Substitutions in a minibinder against a Nocardioidaceae phosphoesterase HXTX domain-containing protein

Target sequence: MADSPLIVTLLLDEPTQERFEAERRELFPAGRTAVGAHVTLFHALPAALRPDVEDALGSAADRPRLPVAVEEVRPLGRGAAYRLGCPPLVDLHAGLQERWHDHLTRQDAQPLSLHVTVQNKVDADEARATVERLRSGFEPWECTGVALELWRYDGGPWTHLRRFDLRT

Starting binder sequence: MDIYLNEEQKAALERLYRAFEAWLDSGMSLEAYLEERGDEEAFVKIDAAFFDKVEEVFRELGVDLSGVEDEDEAAMIIILYYEEYIRR

Backbone model:
């Protein structure tokens, strides 16, 4: 790709990140992750938009940290994810979609789906067992969104560009 | 990345793109789209065997997708390559 696209994620509080990282180490096959646990907001913003993206994320981050509900276990066929809920983030995301409307891929123009993937790329029986185990005794809990992060997609690995801290 | 695609590679990328086209036309998030189908048949359209096929096609193009974690990330990559190399 001539111009590497931009990715925007939400960073969760450190205890939650560590919890999801531990599950990912247990559940993903070795070598099948390139980045840590993440919550993606935009998958492929145009590289040329970067000055506006940084400006918009900086403004969006001038708000209190976000309460994020970990709502349920979601099957992925060959893995598992957690569905997250965060109405203020959904509203923020919709505003960014409008701001960048003419620049979005068809994927990034769709409604937001907040999730964290903890397993994929295993056989379907293993995935089904994982989903069943994670659902057993699952109760929704609340964690905290602490920053927005900007990355560049470089053909496989993501390159971290900038972190925009939310207010403590 | 500079990728030159021959006709067979373009056709393969187009087939992968078309697998996501029904979702893209729906106006739904990928999560909602898959939940609305609600069973293994919904996952067959963007299913576990599809994920292996995505990796196979891109490996043949010299692109390593071993770090792609889920269907949203696979969709991102397929859409980017289709728009860069087919629709240009």
């Amino acid at each position: 790709m001539a111009d590497s696209p931009l990715i925007v994620t939400l960073l969760l509080d450190e205890p939650t990140q560590e919890r999801f990282e531990a599950e990912r180490r247990e559940l993903f096959p070795a070598g099948r992750t390139a980045v840590g646990a993440h919550v993606t907001l935009f998958h492929a913003l145009p590289a040329a938009l970067r000055p506006d993206v940084e400006d918009a994320l900086g403004s969006a981050a001038d708000r209190p940290r976000l309460p994020v509900a970990v709502e349920e276990v979601r099957p992925l066929g060959r893995g598992a994810a957690y569905r997250l809920g965060c109405p203020p983030l959904v509203d923020l995301h919709a505003g960014l979609q409008e701001r960048w409307h003419d620049h979005l891929t068809r994927q990034d123009a769709q409604p937001l789906s907040l999730h964290v993937t903890v397993q994929n790329k295993v056989d379907a029986d293993e995935a089904r067992a994982t989903v069943e185990r994670l659902r057993s005794g699952f109760e929704p809990w609340e964690c905290t969104g602490v920053a927005l992060e900007l990355w560049r997609y470089d053909g496989g690995p993501w390159t971290h560009l900038r972190r925009f801290d939310l207010r403590t | 990345m500079d990728i030159y695609l021959n006709e067979e590679q373009k056709a393969a990328l187009e087939r992968l793109y078309r697998a996501f086209e029904a979702w893209l036309d729906s106006g739904m998030s990928l999560e909602a789209y898959l939940e609305e189908r609600g069973d293994e048949e919904a996952f067959v359209k963007i299913d576990a065997a599809f994920f292996d096929k995505v990796e196979e096609v891109f490996r043949e193009l010299g692109v390593d997708l071993s770090g792609v974690e889920d269907e949203d990330e696979a969709a991102m990559i397929i859409i980017l390559y289709y728009e860069e190399y087919i629709r240009r």

The site combines the target's histidines (His38, His43, His115), basic side chains (including Arg24, Arg32, Arg78, Arg83, Arg106 and Lys121) and an aromatic patch (Tyr153, Trp158). The 88-residue binder meets it with four helices and their loops, largely through acidic residues. Every structure and binding outcome described here is computed rather than measured. All substitutions are in the binder, and the starting design is the first lead.

1. Bearing glutamine in place of Glu55 and glutamate in place of Asp72, the binder is predicted to bind much less strongly. Neutralizing position 55, in helix 3, removes salt bridges to target Arg32 and Lys121. Position 72, in helix 4, keeps its backbone hydrogen bond to target Gln107 but stops packing against target His43. Either loss could contribute, and the starting design remains the lead.

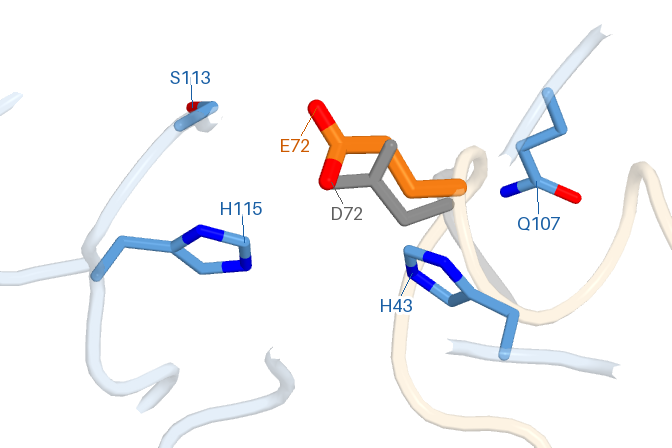
Glutamate in place of Asp72 near target His43, Gln107 and His115, with the old side chain gray, the new one orange and target residues blue. In every panel, a dashed line is a polar contact in that particular model; some don't hold up in repeat predictions, and the text doesn't count them.

2. For glutamine in place of Glu55 with aspartate in place of Glu71, the expected result is no change in binding. Gln55 only grazes target Arg32 and Lys121, and Asp71 gives up marginal contact with target Leu76 and Asn120. The salt bridges at 55 thus appear dispensable here, and their loss alone probably does not explain variant 1. Neither substitution is kept.

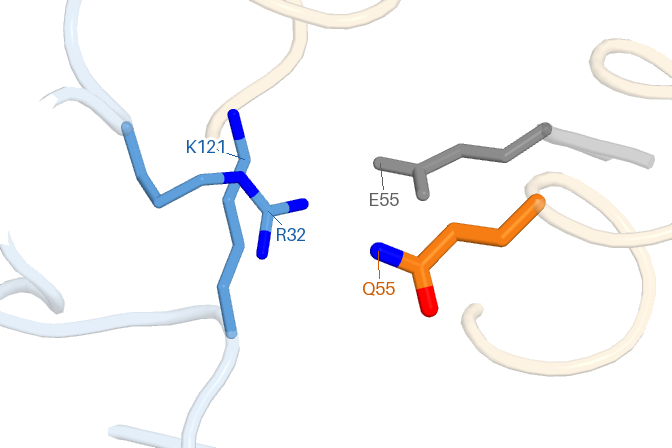
Glutamine in place of Glu55, with target Arg32 and Lys121.

3. The variant with methionine in place of Glu31 and arginine in place of Glu71 is predicted to bind about as tightly as the current lead, which stands. In helix 2, Met31 forfeits a salt bridge to target Arg83, packing against target Arg74 and a hydrogen bond to target Ser113. Arg71 merely brushes target Leu76. This second acidic contact also seems expendable.

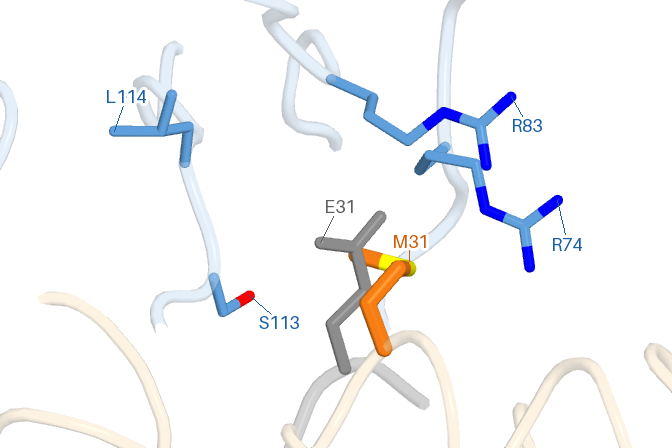
Methionine in place of Glu31, with target Arg74, Arg83 and Ser113.

4. For arginine in place of Glu69 and alanine in place of Asp72, the computed call is greatly weakened binding. No reliable bound arrangement emerges, and the variant is dropped. In the lead, Glu69, in the loop before helix 4, pairs with target Arg24, while Asp72 packs against target His43. Charge reversal beside an arginine is a plausible cause, although the alanine may contribute.

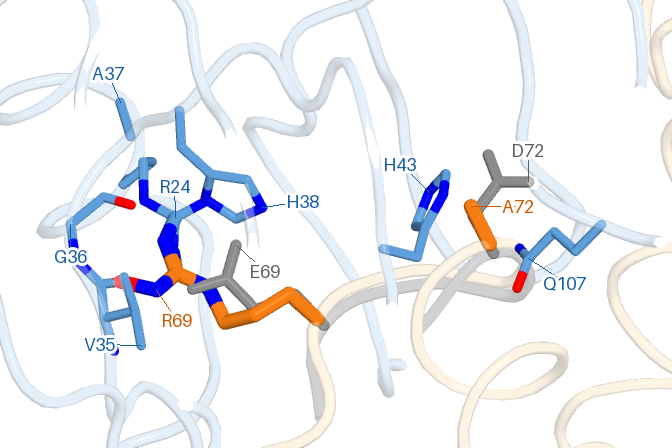
Arginine in place of Glu69 and alanine in place of Asp72, with target Arg24, His38 and His43.

5. With leucine in place of Met28, aspartate in place of Glu73, arginine in place of Met76 and tyrosine in place of Glu84, predicted affinity rises. Arg76, in helix 4, retains methionine's packing against target His43 and Tyr153, reaches target Ile7 and hydrogen-bonds to the His43 backbone. Its long stem and polar tip suit this mixed surface. Tyr84 rests against target Met1, and Leu28 preserves a backbone hydrogen bond to target Gln110, while Asp73 loses a hydrogen bond to target His38. The gain belongs to the set, which becomes the current lead.

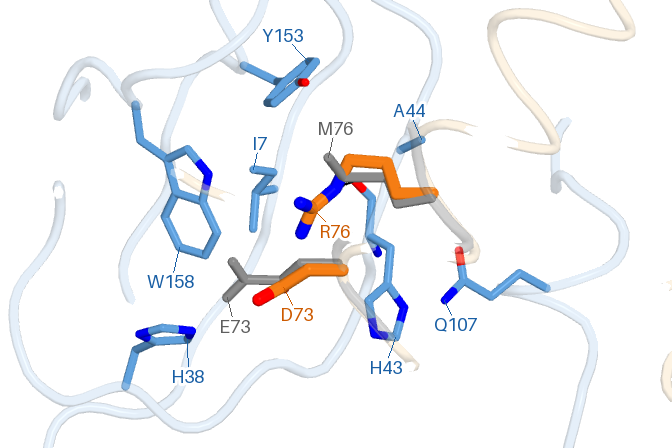
Arginine in place of Met76 and aspartate in place of Glu73, with target Ile7, His38, His43 and Tyr153.

6. Given glutamate in place of Asp72 and valine in place of Ile78, the binder is predicted to bind better. The longer Glu72 hydrogen-bonds to target His43 and packs against both it and target His115, the hydrogen-bond partner of Asp72. Position 78 has no persistent target contact with either residue. Glutamate also appeared in variant 1, so its value may depend on the surrounding sequence. Both substitutions carry forward.

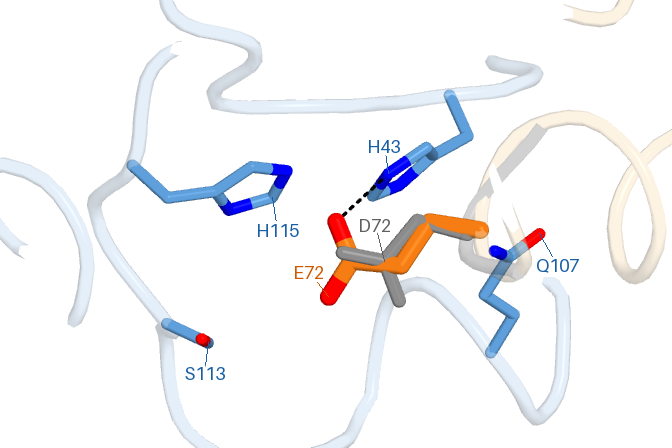
Glutamate in place of Asp72, with target His43, Gln107 and His115.

7. Bearing tyrosine in place of Leu30 and valine in place of Ile77, the binder is predicted to bind more strongly. Position 30 stays clear of the target, and Val77 packs against target Tyr153 as isoleucine did. Elsewhere, binder Gly67 and Glu69 gain hydrogen bonds to target Trp158 and the target Ala34 backbone, respectively. The benefit may therefore be indirect, through the seating of this loop. This variant becomes the current lead.

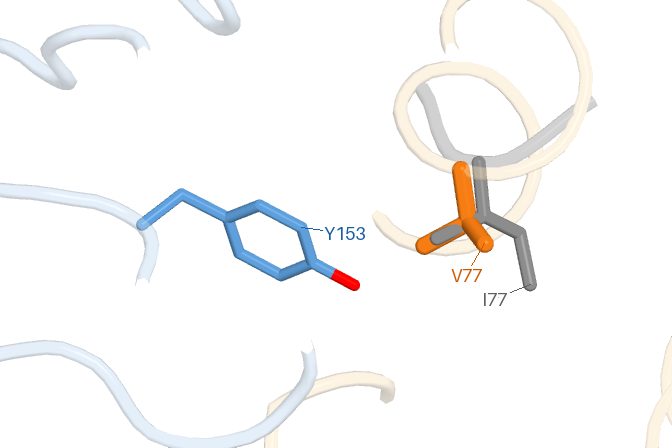
Valine in place of Ile77, with target Tyr153.

8. For glutamate in place of both Asp52 and Asp73, the expected result is much worse binding. Glu52, in helix 3, keeps the salt bridge to target Arg78, and Glu73 restores the hydrogen bond to target His38, so the local contacts do not explain the decline. The longer side chains may shift the binder, since its Val44 and Phe51 lose packing against target Leu76 and Asn120, respectively. Both aspartates stay.

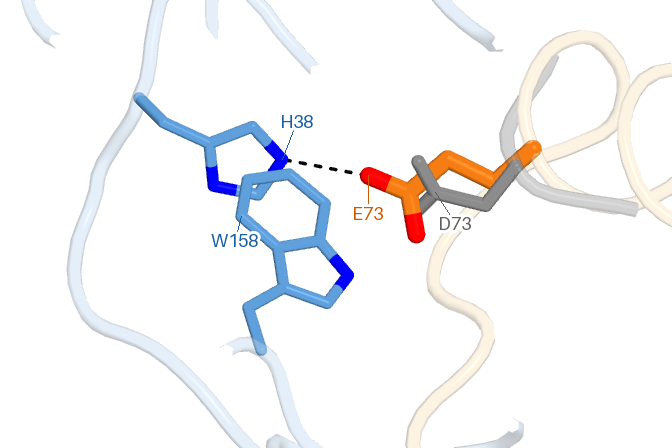
Glutamate in place of Asp73, with target His38 and Trp158.

9. The variant with asparagine in place of Asp2, leucine in place of Tyr30, glutamate in place of Asp52 and aspartate in place of Glu72 is predicted to bind far less tightly than the current lead. This time Glu52 loses the salt bridge to target Arg78. Asp72 gives up the hydrogen bond to target His43 and the packing against target His115, while positions 2 and 30 lack stable contacts. Glu52 recurs from variant 8 and is suspect, though never tested alone. The lead is retained.

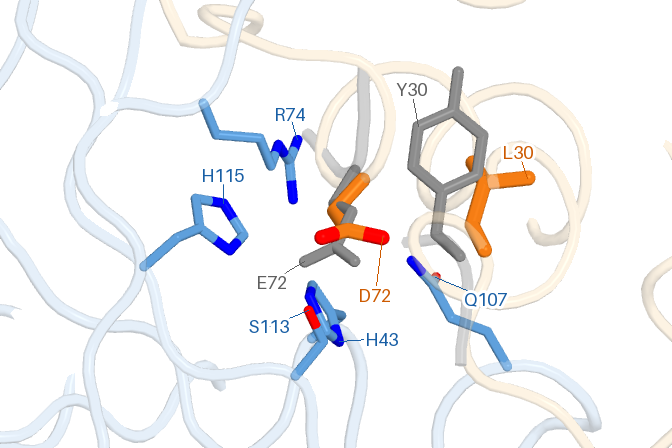
Aspartate in place of Glu72 and leucine in place of Tyr30, with target His43, Arg74 and His115.

10. For glutamate in place of Asp25, leucine in place of Val44, glutamate in place of Ser66 and tyrosine in place of Leu80, the computed call is greatly weakened binding. Glu25 loses the salt bridge to target Arg106, and Leu44 leaves target Pro75 and Leu76. Tyr80 retains target Pro5 but loses Ala44 and Tyr153. Glu66 gains packing against target Ala34, yet neighboring binder Gly67 loses its backbone hydrogen bonds. Every new side chain is larger, suggesting a poor steric fit, and none is kept.

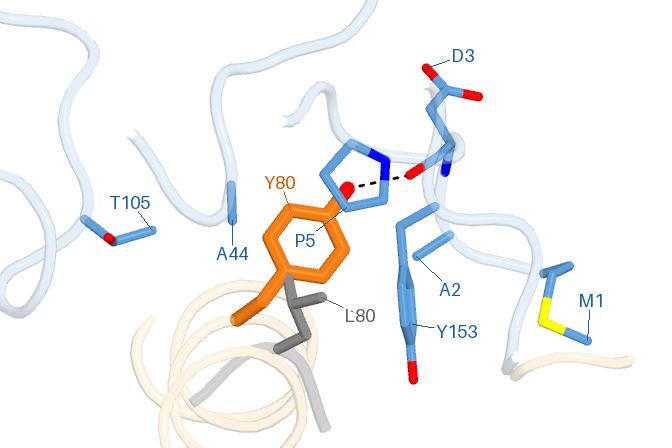
Tyrosine in place of Leu80, with target Pro5, Ala44 and Tyr153.

11. With leucine in place of Gly27 and glutamine in place of Arg76, predicted affinity holds steady. Gln76 still packs against target His43 and Tyr153, but loses target Ile7, Trp158 and the hydrogen bond to the His43 backbone. Leu27, in a loop, only skims target Arg74. Arginine's extra reach thus seems optional, which cautions against crediting it alone for variant 5. The lead is unchanged.

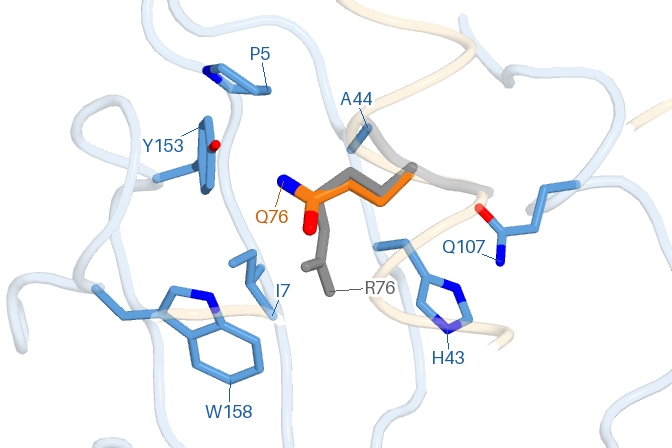
Glutamine in place of Arg76, with target Ile7, His43, Tyr153 and Trp158.

12. Given serine in place of Tyr17, valine in place of Leu24, lysine in place of Asp47 and lysine in place of Glu69, the binder is predicted to bind far worse. The complex cannot be modelled with confidence, and the variant is discarded. In the lead, Tyr17 and Leu24 lie by target Arg106, Asp47 hydrogen-bonds to the target Gly77 backbone, and Glu69 pairs with target Arg24. As in variant 4, repulsion at 69 is plausible but not isolated.

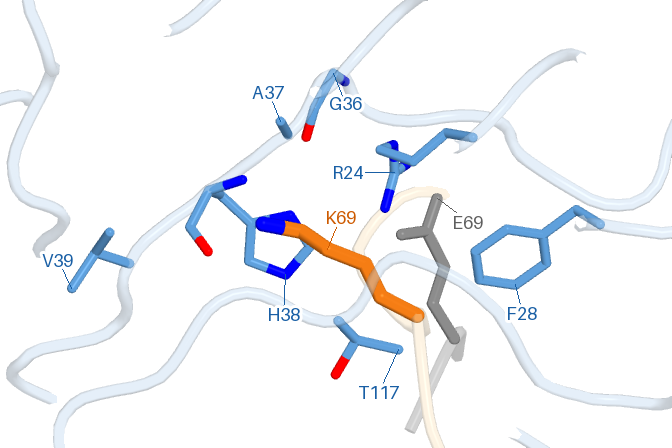
Lysine in place of Glu69, laid onto the earlier design's pose, with target Arg24, Phe28 and His38.

13. Bearing isoleucine in place of Phe20, serine in place of Asp39, glutamine in place of Phe43 and proline in place of Glu71, the binder is predicted to bind more strongly. Pro71 packs against target Leu76, which glutamate only grazed, and the other three new residues make no lasting target contact. Proline offers a nonpolar surface and may stiffen the start of helix 4, although its share of the gain is unknown. All four enter the current lead.

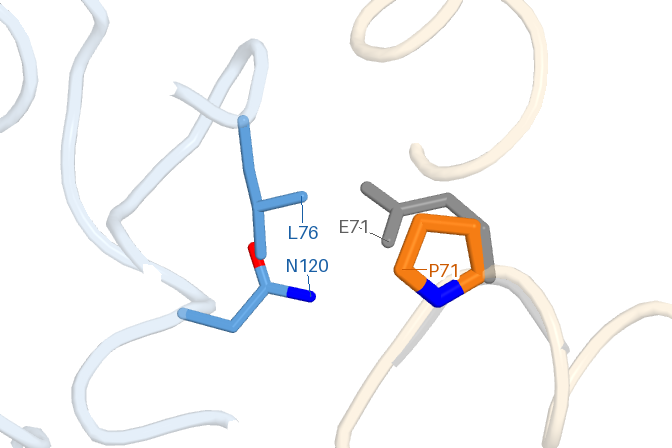
Proline in place of Glu71, with target Leu76 and Asn120.

14. For phenylalanine in place of Tyr17, leucine in place of Phe51, serine in place of Asp64 and glutamine in place of Glu69, the expected result is much worse binding. Gln69 offers target Arg24 only a hydrogen bond where glutamate formed a salt bridge. Leu51 keeps target Asn120 but loses Lys121, Ser64 loosens contact with target Gly156, and Phe17 loses a marginal contact with target Arg106. The result is consistent with a need for negative charge at 69, though the other losses may matter. The lead stands.

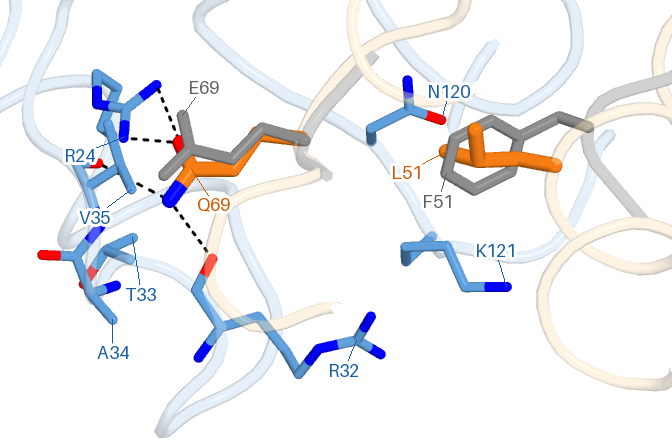
Glutamine in place of Glu69 and leucine in place of Phe51, with target Arg24, Asn120 and Lys121.

15. The variant with leucine in place of Phe51, tyrosine in place of both Ser66 and Glu72, and leucine in place of Tyr84 is predicted to bind less tightly than the current lead. Tyr66 adds packing around target Arg32 and Pro157, and Tyr72 trades a hydrogen bond to target His115 for one to target Ser113. Leu51 moves from target Asn120 and Lys121 to Arg78, while Leu84 leaves target Met1 and Ala2. The added contacts apparently do not offset these losses, and the variant is set aside.

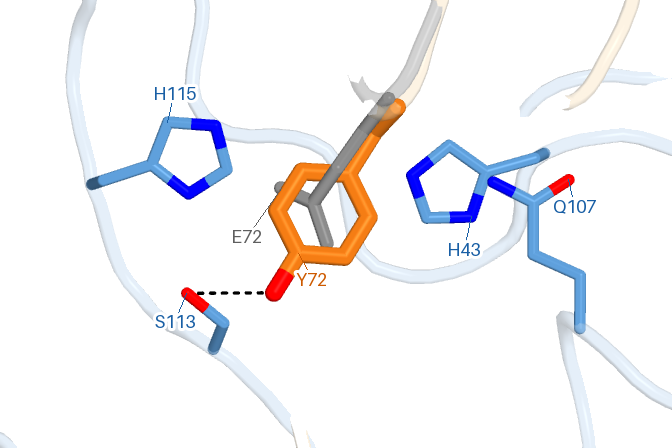
Tyrosine in place of Glu72, with target His43, Ser113 and His115.

16. For threonine in place of Leu28 and methionine in place of Tyr81, the computed call is unchanged binding. Thr28 keeps the hydrogen bond to target Gln110, which uses the binder's backbone and so needs no particular side chain. Met81 loses packing against target Met1, apparently at little cost. Neither substitution is adopted.

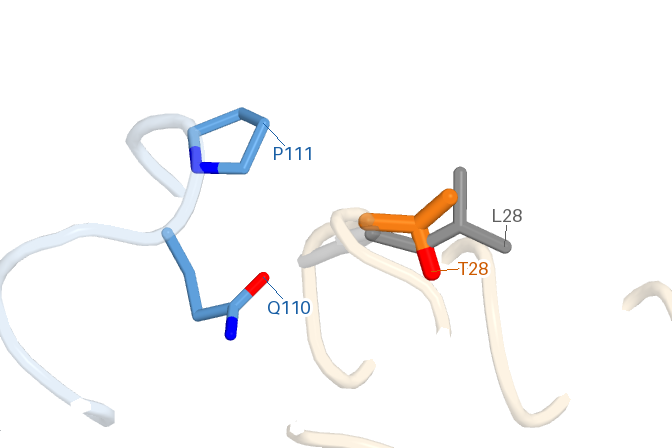
Threonine in place of Leu28, with target Gln110 and Pro111.

The best design overall is variant 13, which accumulates the substitutions of variants 5, 6, 7 and 13. It is predicted to bind far better than the starting design, with a confidently modelled interface.

Final binder sequence: MDIYLNEEQKAALERLYRAIEAWLDSGLSYEAYLEERGSEEAQVKIDAAFFDKVEEVFRELGVDLSGVEDPEDAARVVILYYEYYIRR

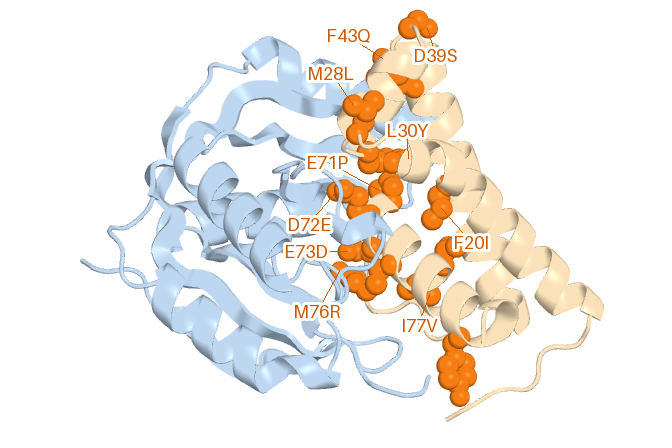
The final complex, with the target pale blue, the binder pale orange and side chains that differ from the start shown as orange spheres.

The predictions favor a binder anchored by the loop before helix 4 and by that helix, although no substitution is tested alone. Binder Glu69 faces target Arg24, Asp70 hydrogen-bonds to target His115 and Thr117, and Glu72 reaches target His43 and His115. Beside them, the favored design has compact, nonpolar Pro71 against target Leu76 and a short aspartate at 73. Position 76 suits a long side chain lying against target His43 and Tyr153, with arginine and glutamine both accepted.

Around this center, the predictions favor binder Asp25 and Asp52 opposite target Arg106 and Arg78, closely fitting Val44 and Leu80, and aromatic rings at 51 and 84. Binder positions 28, 31, 55 and 81 appear more tolerant. The changes to avoid are those that accompany weaker predicted binding: removing or reversing the charge at 69, lengthening Asp52, replacing Phe51 with leucine, and enlarging the side chains at 25, 44, 66 and 80 together.